Side-chain replacements in a nanobody against an Ndc10 domain-containing protein

The target is an Ndc10 domain-containing protein from Penicillium, possibly a single domain of it: MQQASSIALGTTRADLAGFAMEQYLQWNQMKRTHNFFPHGTSFIPTWLLRYNIIERMGVARPPFSALIVLLNQYQDIPLVNQFIFPELMAMKNRALDLDRHALYSYCEQLISWEEEI

The starting nanobody, numbered sequentially like the target, is: QVQLVESGGGLVQAGGSLRLSCAASGFTYKLTFMHWYRQAPGKEREWVAAILWRSGATHYADSVKGRFTISRDNAKNTVYLQMNSLKPEDTAVYYCNVQTWGGSSSNSDYWGQGTQVTVSA

The two are predicted to dock like this:
Amino acid sequence: MQQASSIALGTTRADLAGFAMEQYLQWNQMKRTHNFFPHGTSFIPTWLLRYNIIERMGVARPPFSALIVLLNQYQDIPLVNQFIFPELMAMKNRALDLDRHALYSYCEQLISWEEEI
Amino acid sequence: QVQLVESGGGLVQAGGSLRLSCAASGFTYKLTFMHWYRQAPGKEREWVAAILWRSGATHYADSVKGRFTISRDNAKNTVYLQMNSLKPEDTAVYYCNVQTWGGSSSNSDYWGQGTQVTVSA
């Protein structure tokens, strides 16, 4: 039971839950289409970092659910529509059991693709 | 296998600045998450800032946003926490944390021993 950590100086347990909820909501509301991500800071790395933070707080979505949130915003990208989605479809029910390492691997592929263009 | 050495803590007056360093060895440059946490006496450990090593993306706790900056130096395998406009409330032991993605499904979470920061009024 390691999740009862204080996030701020003098924080009560209600404040910890409130902070975690706020971080989850901010992550869940991230949109790719905004150009507030200047050169050197892009959507996927920021999205993934924030996922990591809420995962450590114990409030993240399961990896497959989180992956779908991300990929839904990248449906136009050939890597996604021609490679990643077909691969996930081929997994059928096994996709539901994807762990965080699989999520991170897909994120790495997308980040690598962006860095190469 | 990952080794972390924090440095740069000390005593400073309110309004002053310190730069913490975390020298890391034995990790890969794939998806590596580096965090700073802090813990004041009698309080629970709290998250302060994070950086995704590969891209340099950062995120901060609200209590330090605008005053603290996390950064990295690829050549030195070192993460920094620049702390400006320090307040007595920032007094704590600061811990570097590295979470690596390396193929193991279980434990990739490494902690340094901590460095004391004391901010006097």
């Amino acid at each position: 039971m390691q999740q009862a950590s204080s996030i701020a100086l003098g924080t009560t347990r209600a404040d910890l839950a409130g902070f975690a909820m706020e971080q989850y909501l901010q992550w869940n509301q991230m949109k790719r289409t905004h150009n507030f991500f200047p050169h050197g800071t892009s959507f996927i790395p920021t999205w993934l970092l924030r996922y990591n933070i809420i995962e450590r707080m114990g409030v993240a979505r399961p990896p497959f659910s989180a992956l779908i949130v991300l990929l839904n915003q990248y449906q136009d990208i050939p890597l996604v529509n021609q490679f990643i989605f077909p691969e996930l479809m081929a997994m059928k029910n096994r996709a539901l059991d994807l762990d965080r390492h699989a999520l991170y691997s897909y994120c790495e592929q997308l980040i690598s693709w962006e860095e190469e263009i | 296998q990952v080794q972390l050495v924090e440095s740069g803590g000390g005593l400073v007056q309110a309004g002053g600045s310190l730069r913490l360093s975390c020298a890391a060895s034995g990790f890969t440059y794939k998806l590596t998450f580096m965090h700073w946490y802090r813990q004041a006496p009698g309080k629970e450990r709290e998250w302060v800032a994070a950086i995704l090593w590969r891209s340099g993306a950062t995120h901060y706790a609200d209590s330090v946003k605008g005053r603290f900056t996390i950064s990295r130096d690829n050549a030195k395998n070192t993460v920094y926490l620049q702390m400006n406009s320090l307040k007595p409330e920032d007094t704590a032991v600061y811990y570097c944390n590295v979470q690596t993605w390396g193929g193991s499904s279980s434990n990739s979470d490494y902690w340094g021993q901590g460095t004391q920061v004391t901010v006097s009024a």

All structures and binding effects here are computed rather than measured.

Round 1 makes two replacements in the starting nanobody, our first template: Ser55Asp in CDR2 and Asp109Met in CDR3. Ser55 rests against the target's Pro45, and Asp109 forms a salt bridge with its Arg56. Predicted binding is far worse than the template's, and the variant cannot be placed reliably on the target. Methionine cannot keep the salt bridge, and aspartate puts a charge beside a nonpolar proline, so either could be responsible.

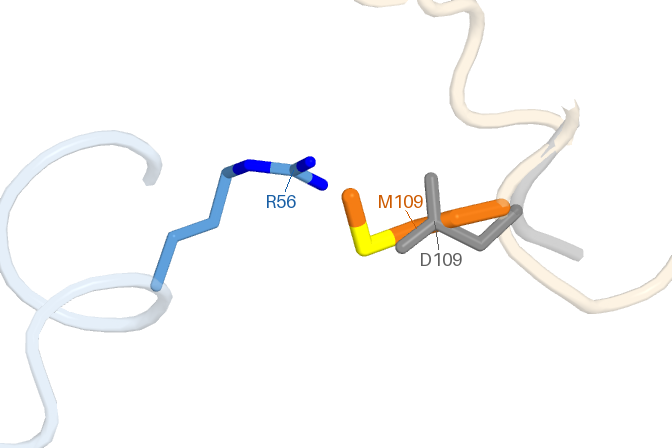
Asp109Met near target Arg56, overlaid on the earlier pose, with the old side chain gray, the new one orange and target residues blue. In every panel, a dashed line is a polar contact in that particular model; the text goes by what most predictions agree on, which may be fewer bonds.

Round 2 combines Phe33Leu in CDR1 with Gln99Phe in CDR3. Phe33 nestles among the target's Leu48, Leu49, Asn52 and Tyr104, while Gln99 hydrogen-bonds to target Asn52 and Arg56. The pair is predicted to weaken binding greatly, leaving no dependable model of the complex. Leucine may fill the ring's space poorly, and phenylalanine cannot make glutamine's hydrogen bonds, but the effects cannot be separated.

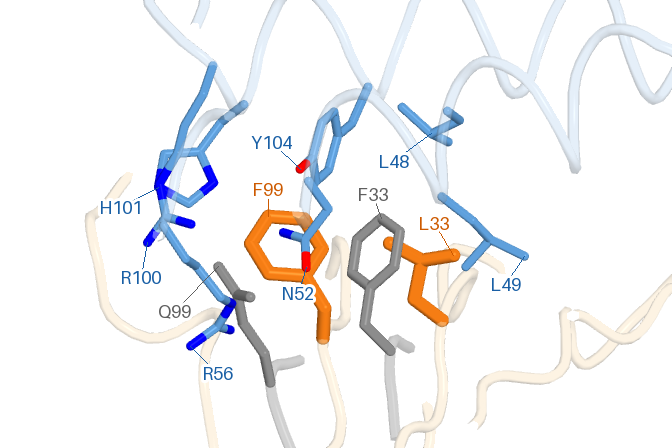
Phe33Leu and Gln99Phe, with target residues including Leu48, Leu49, Asn52, Arg56 and Tyr104.

Round 3 tries Gly103Ser and Asn107Ser, at CDR3 positions with no lasting hold on the target. Modelled binding improves, and this variant becomes the template. Neither serine makes a consistent contact, so the contacts do not explain the gain.

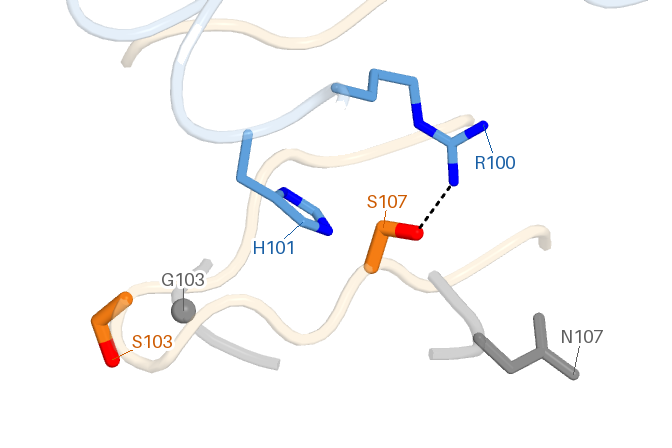
Asn107Ser and Gly103Ser near target Arg100 and His101, with the old binder overlaid on the new pose.

Round 4 pairs Phe33Tyr with Ser55Ile. Phe33 occupies the patch around the target's Leu48 and Tyr104, and Ser55 meets target Pro45. Binding is likely to be much poorer than the template's, and no convincing complex emerges. Both replacements add bulk at existing contacts, so crowding at either is plausible.

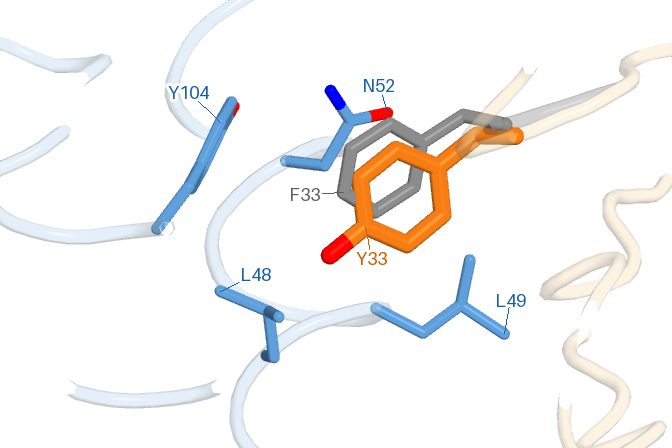
Phe33Tyr, overlaid on the earlier pose, with target Leu48, Leu49, Asn52 and Tyr104.

Round 5 brings Gln99Asp, Ser106Gly and Ser108Tyr to CDR3. Of the old residues, only Gln99 engages the target consistently, through Asn52 and Arg56. The trio strengthens predicted binding and is carried forward. Asp99 keeps the hydrogen bond to target Asn52 and forms salt bridges with Arg56 and Arg100, although it also lies near the target's negative Glu55. Gly106 and Tyr108 make no regular contact, while framework Glu44 now touches target Arg13. Pairing an acid with two arginines is an attractive explanation, but Asp99 is not tested alone.

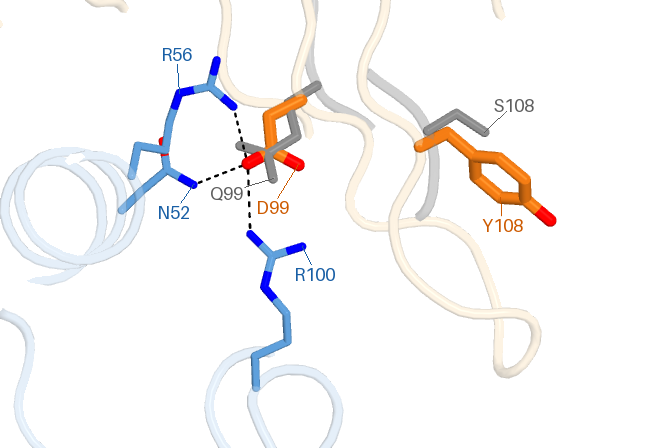
Gln99Asp and Ser108Tyr, with target Asn52, Arg56 and Arg100.

Round 6 makes the single replacement Thr100Ile, at a CDR3 residue without a stable target contact. Computed binding improves, and Ile100 joins the template. It only grazes the target's His101, but other contacts rearrange: binder Thr32 reaches target Tyr104 and binder Trp101 reaches target Tyr51, while binder Leu31 loses target Leu48 and Tyr104. The benefit may be indirect, through the way the loops settle.

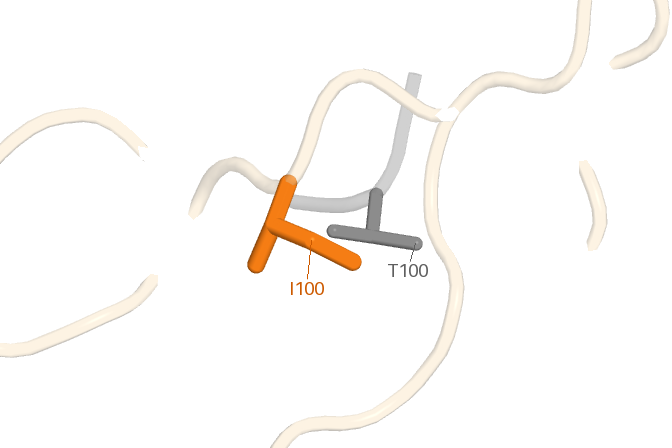
Thr100Ile, with no target residue close enough to be drawn.

Round 7 tests Ala57Leu in CDR2, where the alanine's methyl group lies against the target's Pro45. Predicted binding falls far below the template's. Leucine touches both Pro45 and Thr46, but the nanobody shifts, and binder Ala50 loses its packing against target Leu49, as does binder Arg54 against target Glu108. Despite some new contacts elsewhere, the larger side chain seems to push CDR2 out of its preferred seat.

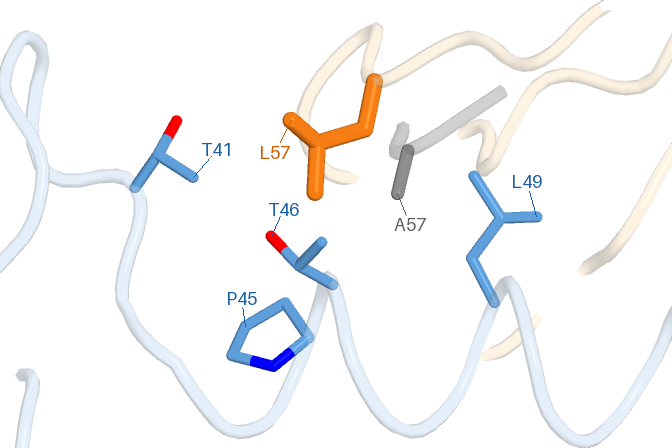
Ala57Leu, with target Thr41, Pro45, Thr46 and Leu49.

Round 8 introduces Phe33Trp, changing the ring that sits among the target's Leu48, Leu49, Asn52 and Tyr104. This is expected to weaken binding severely, and the variant finds no trustworthy position. Tryptophan is also aromatic, but its double ring is probably too large for this space.

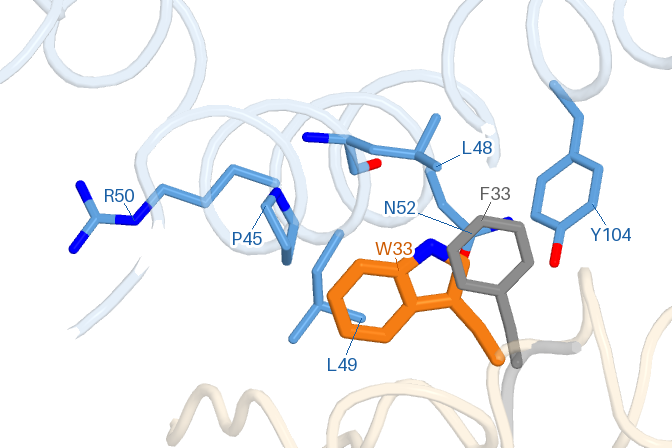
Phe33Trp, overlaid on the earlier pose, with target residues including Leu48, Leu49, Asn52 and Tyr104.

Round 9 combines His35Tyr in CDR1 with Ser105Leu in CDR3. His35 hydrogen-bonds to the target's Asn52 and leans on its Arg56, whereas Ser105 just brushes target His101. Modelled binding deteriorates sharply. Tyr35 keeps both of histidine's contacts, Leu105 has no persistent partner, and binder Arg54 loses its packing against target Glu108. These modest differences do not account for so large a drop.

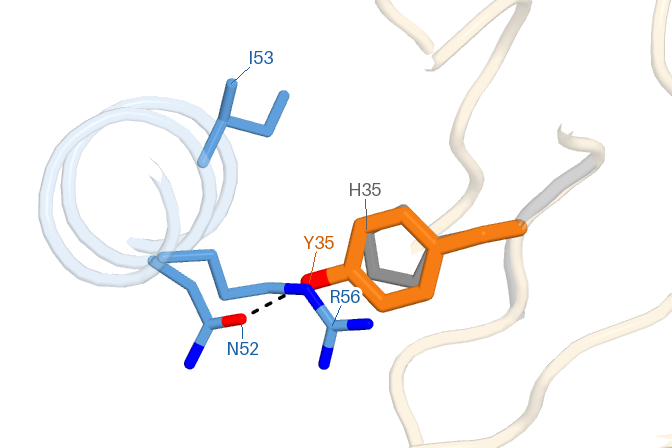
His35Tyr with target Asn52, Ile53 and Arg56, the old binder overlaid on the new pose.

Round 10 tries Trp53Leu in CDR2 and Gly102Ser in CDR3. Trp53 has no regular target partner, and Gly102 hydrogen-bonds through its backbone to target His101. Predicted binding is better than the template's, so both replacements are kept. Leu53 also lacks a partner, and Ser102 only skims His101. Elsewhere, binder Leu31 gains target Glu108, framework Lys43 meets target Gly10, and framework Glu44 makes a backbone hydrogen bond with target Thr11. Binder Asp99 is also no longer close to target Glu55. Although a few contacts are lost, these adjustments may underlie the gain.

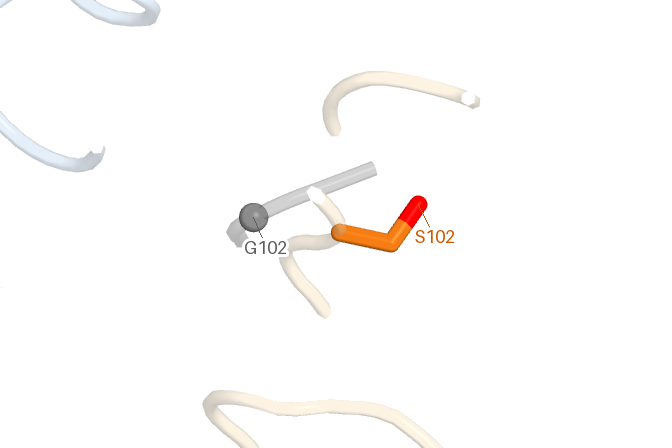
Gly102Ser, the old binder overlaid on the new pose, with no target residue close enough to be drawn.

Round 11 makes Ala50Pro in CDR2, where alanine fits against the target's Leu49 and Ile53. The replacement weakens computed binding. Proline retains both contacts, but framework Lys43, Glu46 and Asp62 lose theirs with target Gly10, Thr11 and Gln26, respectively. Proline restricts the backbone and lacks an amide hydrogen, so it may distort the strand it sits in.

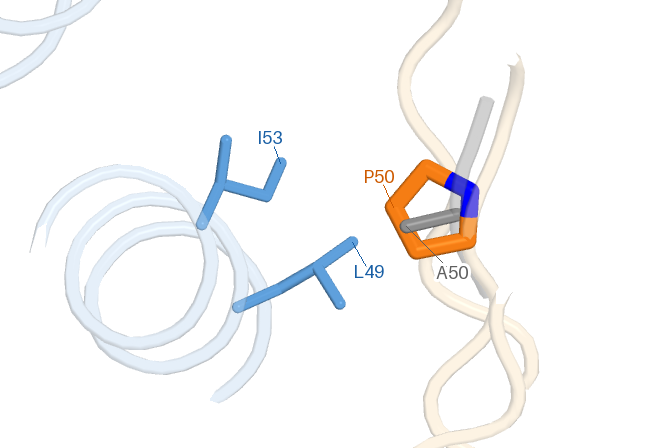
Ala50Pro, with target Leu49 and Ile53.

Round 12 joins Lys30Met, Ala57Trp and Ser107Arg. In the current template, Lys30 lies against the target's Glu108, Ala57 against its Pro45 and Thr46, and Ser107 now hydrogen-bonds to its Arg100. Predicted binding deteriorates greatly. Met30 and Arg107 lose those contacts, while Trp57 spreads onto target Thr41 and Leu49 and the nanobody moves. The shift echoes Ala57Leu and suggests crowding again, though removing a positive charge near Glu108 or adding one near Arg100 could contribute.

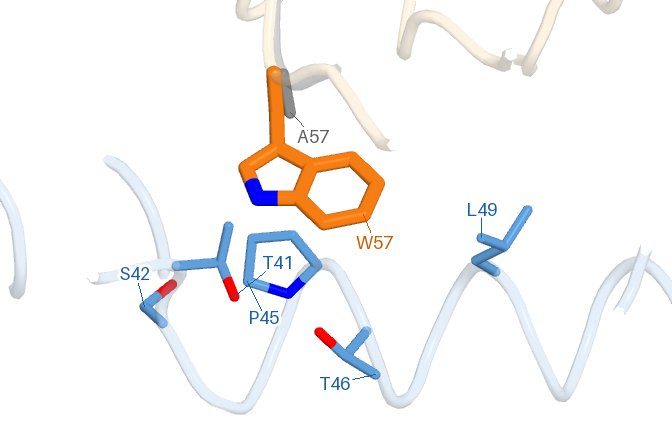
Ala57Trp with target Thr41, Ser42, Pro45, Thr46 and Leu49, the old binder overlaid on the new pose.

Round 13 tests Phe33Tyr by itself, at the ring touching the target's Leu48, Leu49, Asn52 and Tyr104. Binding is likely far worse than the template's, with no reliable arrangement of the two proteins. One added hydroxyl is enough, perhaps because it has no room or is buried without a partner. This replacement could therefore account for round 4 without any effect from Ser55Ile.

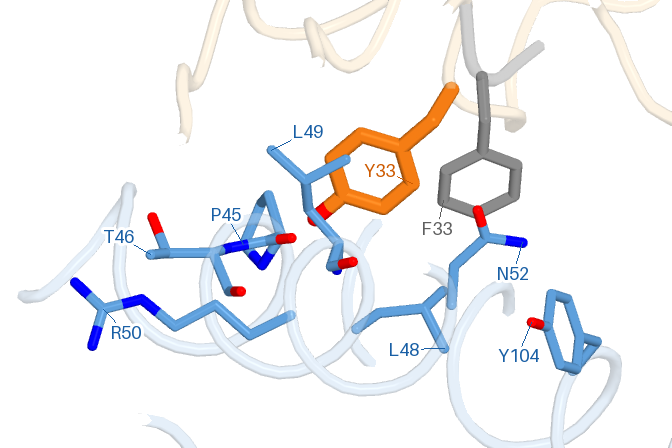
Phe33Tyr, overlaid on the earlier pose, with target residues including Leu48, Leu49, Asn52 and Tyr104.

Round 14 pairs Leu31Ile in CDR1 with Ser107Asp. Leu31 contacts the target's Tyr104 and Glu108, and Ser107 hydrogen-bonds to its Arg100. Together the replacements are predicted to weaken binding. Asp107 forms a salt bridge with Arg100, but Ile31 keeps only Tyr104, and binder Trp47, Ala57 and His59 each lose a contact. The new charge pair apparently does not make up for a poorer fit elsewhere.

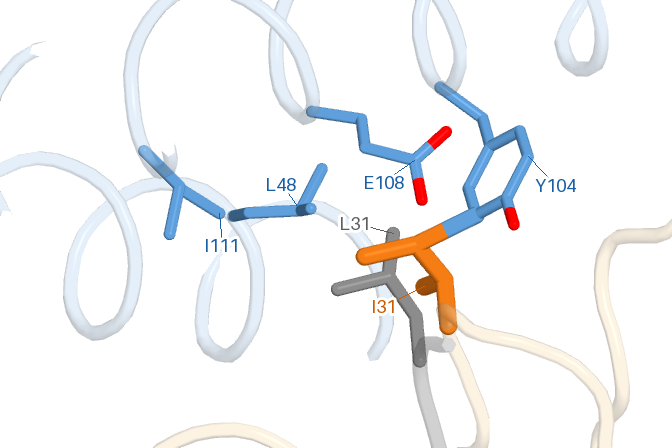
Leu31Ile, with target Leu48, Tyr104, Glu108 and Ile111.

Round 15 tries Ser103Arg and Gly106Pro in CDR3. The backbone of Ser103 hydrogen-bonds to the target's His101, which Gly106 touches lightly. Modelled binding remains comparable, and the template is retained. Arg103 keeps the hydrogen bond, and Pro106 gives up only a marginal contact. A bond made by the backbone can survive a very different side chain, which may explain the tolerance.

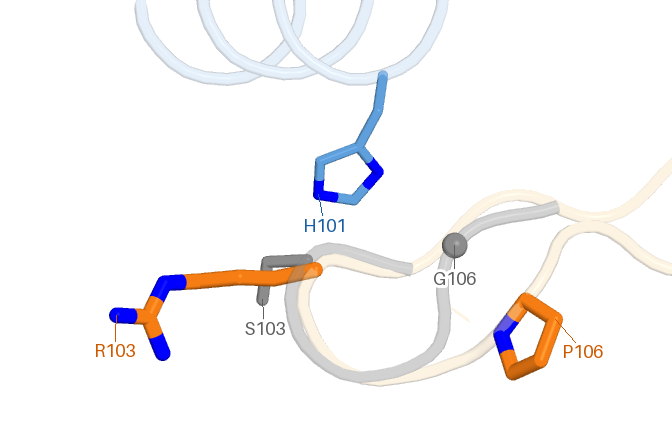
Ser103Arg and Gly106Pro, with target His101.

Round 16 combines Leu31Ile, Phe33Met and Ile51Pro. Leu31 meets the target's Tyr104 and Glu108, Phe33 fills the patch around its Leu48, and Ile51 in CDR2 is in slight contact with its Leu49. Predicted binding is far below the template's, and no credible complex forms. Losing the ring fits the earlier results at position 33, but proline could also disturb the CDR2 strand, and Ile31 may play a part.

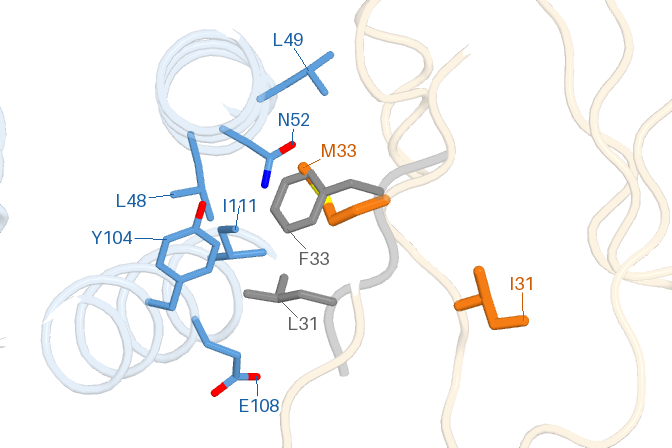
Phe33Met and Leu31Ile, overlaid on the earlier pose, with target residues including Leu48, Leu49, Tyr104 and Glu108.

The best design is the template from round 10, carrying Trp53Leu, Gln99Asp, Thr100Ile, Gly102Ser, Gly103Ser, Ser106Gly, Asn107Ser and Ser108Tyr. It is predicted to bind far better than the starting nanobody, with a confidently modelled interface: QVQLVESGGGLVQAGGSLRLSCAASGFTYKLTFMHWYRQAPGKEREWVAAILLRSGATHYADSVKGRFTISRDNAKNTVYLQMNSLKPEDTAVYYCNVDIWSSSSGSYDYWGQGTQVTVSA

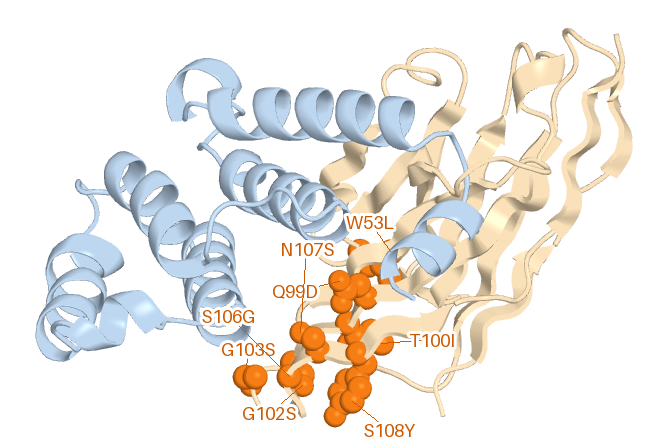
The final complex, with the target pale blue, the binder pale orange and side chains that differ from the start as orange spheres.

Against this largely helical site, the predictions favor phenylalanine at binder position 33, among target Leu48, Leu49, Asn52 and Tyr104. They favor alanine at 57, beside target Pro45 and Thr46, and alanine over proline at 50, against target Leu49 and Ile53. Around the target's Asn52, Arg56 and Arg100, the preferred design offers polar and acidic groups from His35, Tyr37, Asn97, Asp99, Ser107 and Asp109.

Other modelled contacts are never varied, so their importance is inferred. Binder Arg54 forms salt bridges with target Glu108 and Glu115, and binder His59 hydrogen-bonds to target Gln23 and Gln26. Binder Trp47 covers target Ile53 and Met57, and binder Trp101 lies along target His101 and Tyr104.

The predictions argue against larger or hydroxyl-bearing rings at 33, bulk at 57 and proline at 50, and less directly against changing Leu31, His35 or Asp109. They favor preserving this core and exploring CDR3, where most of the accepted replacements lie, including isoleucine at 100 and several others that make little direct contact with the target.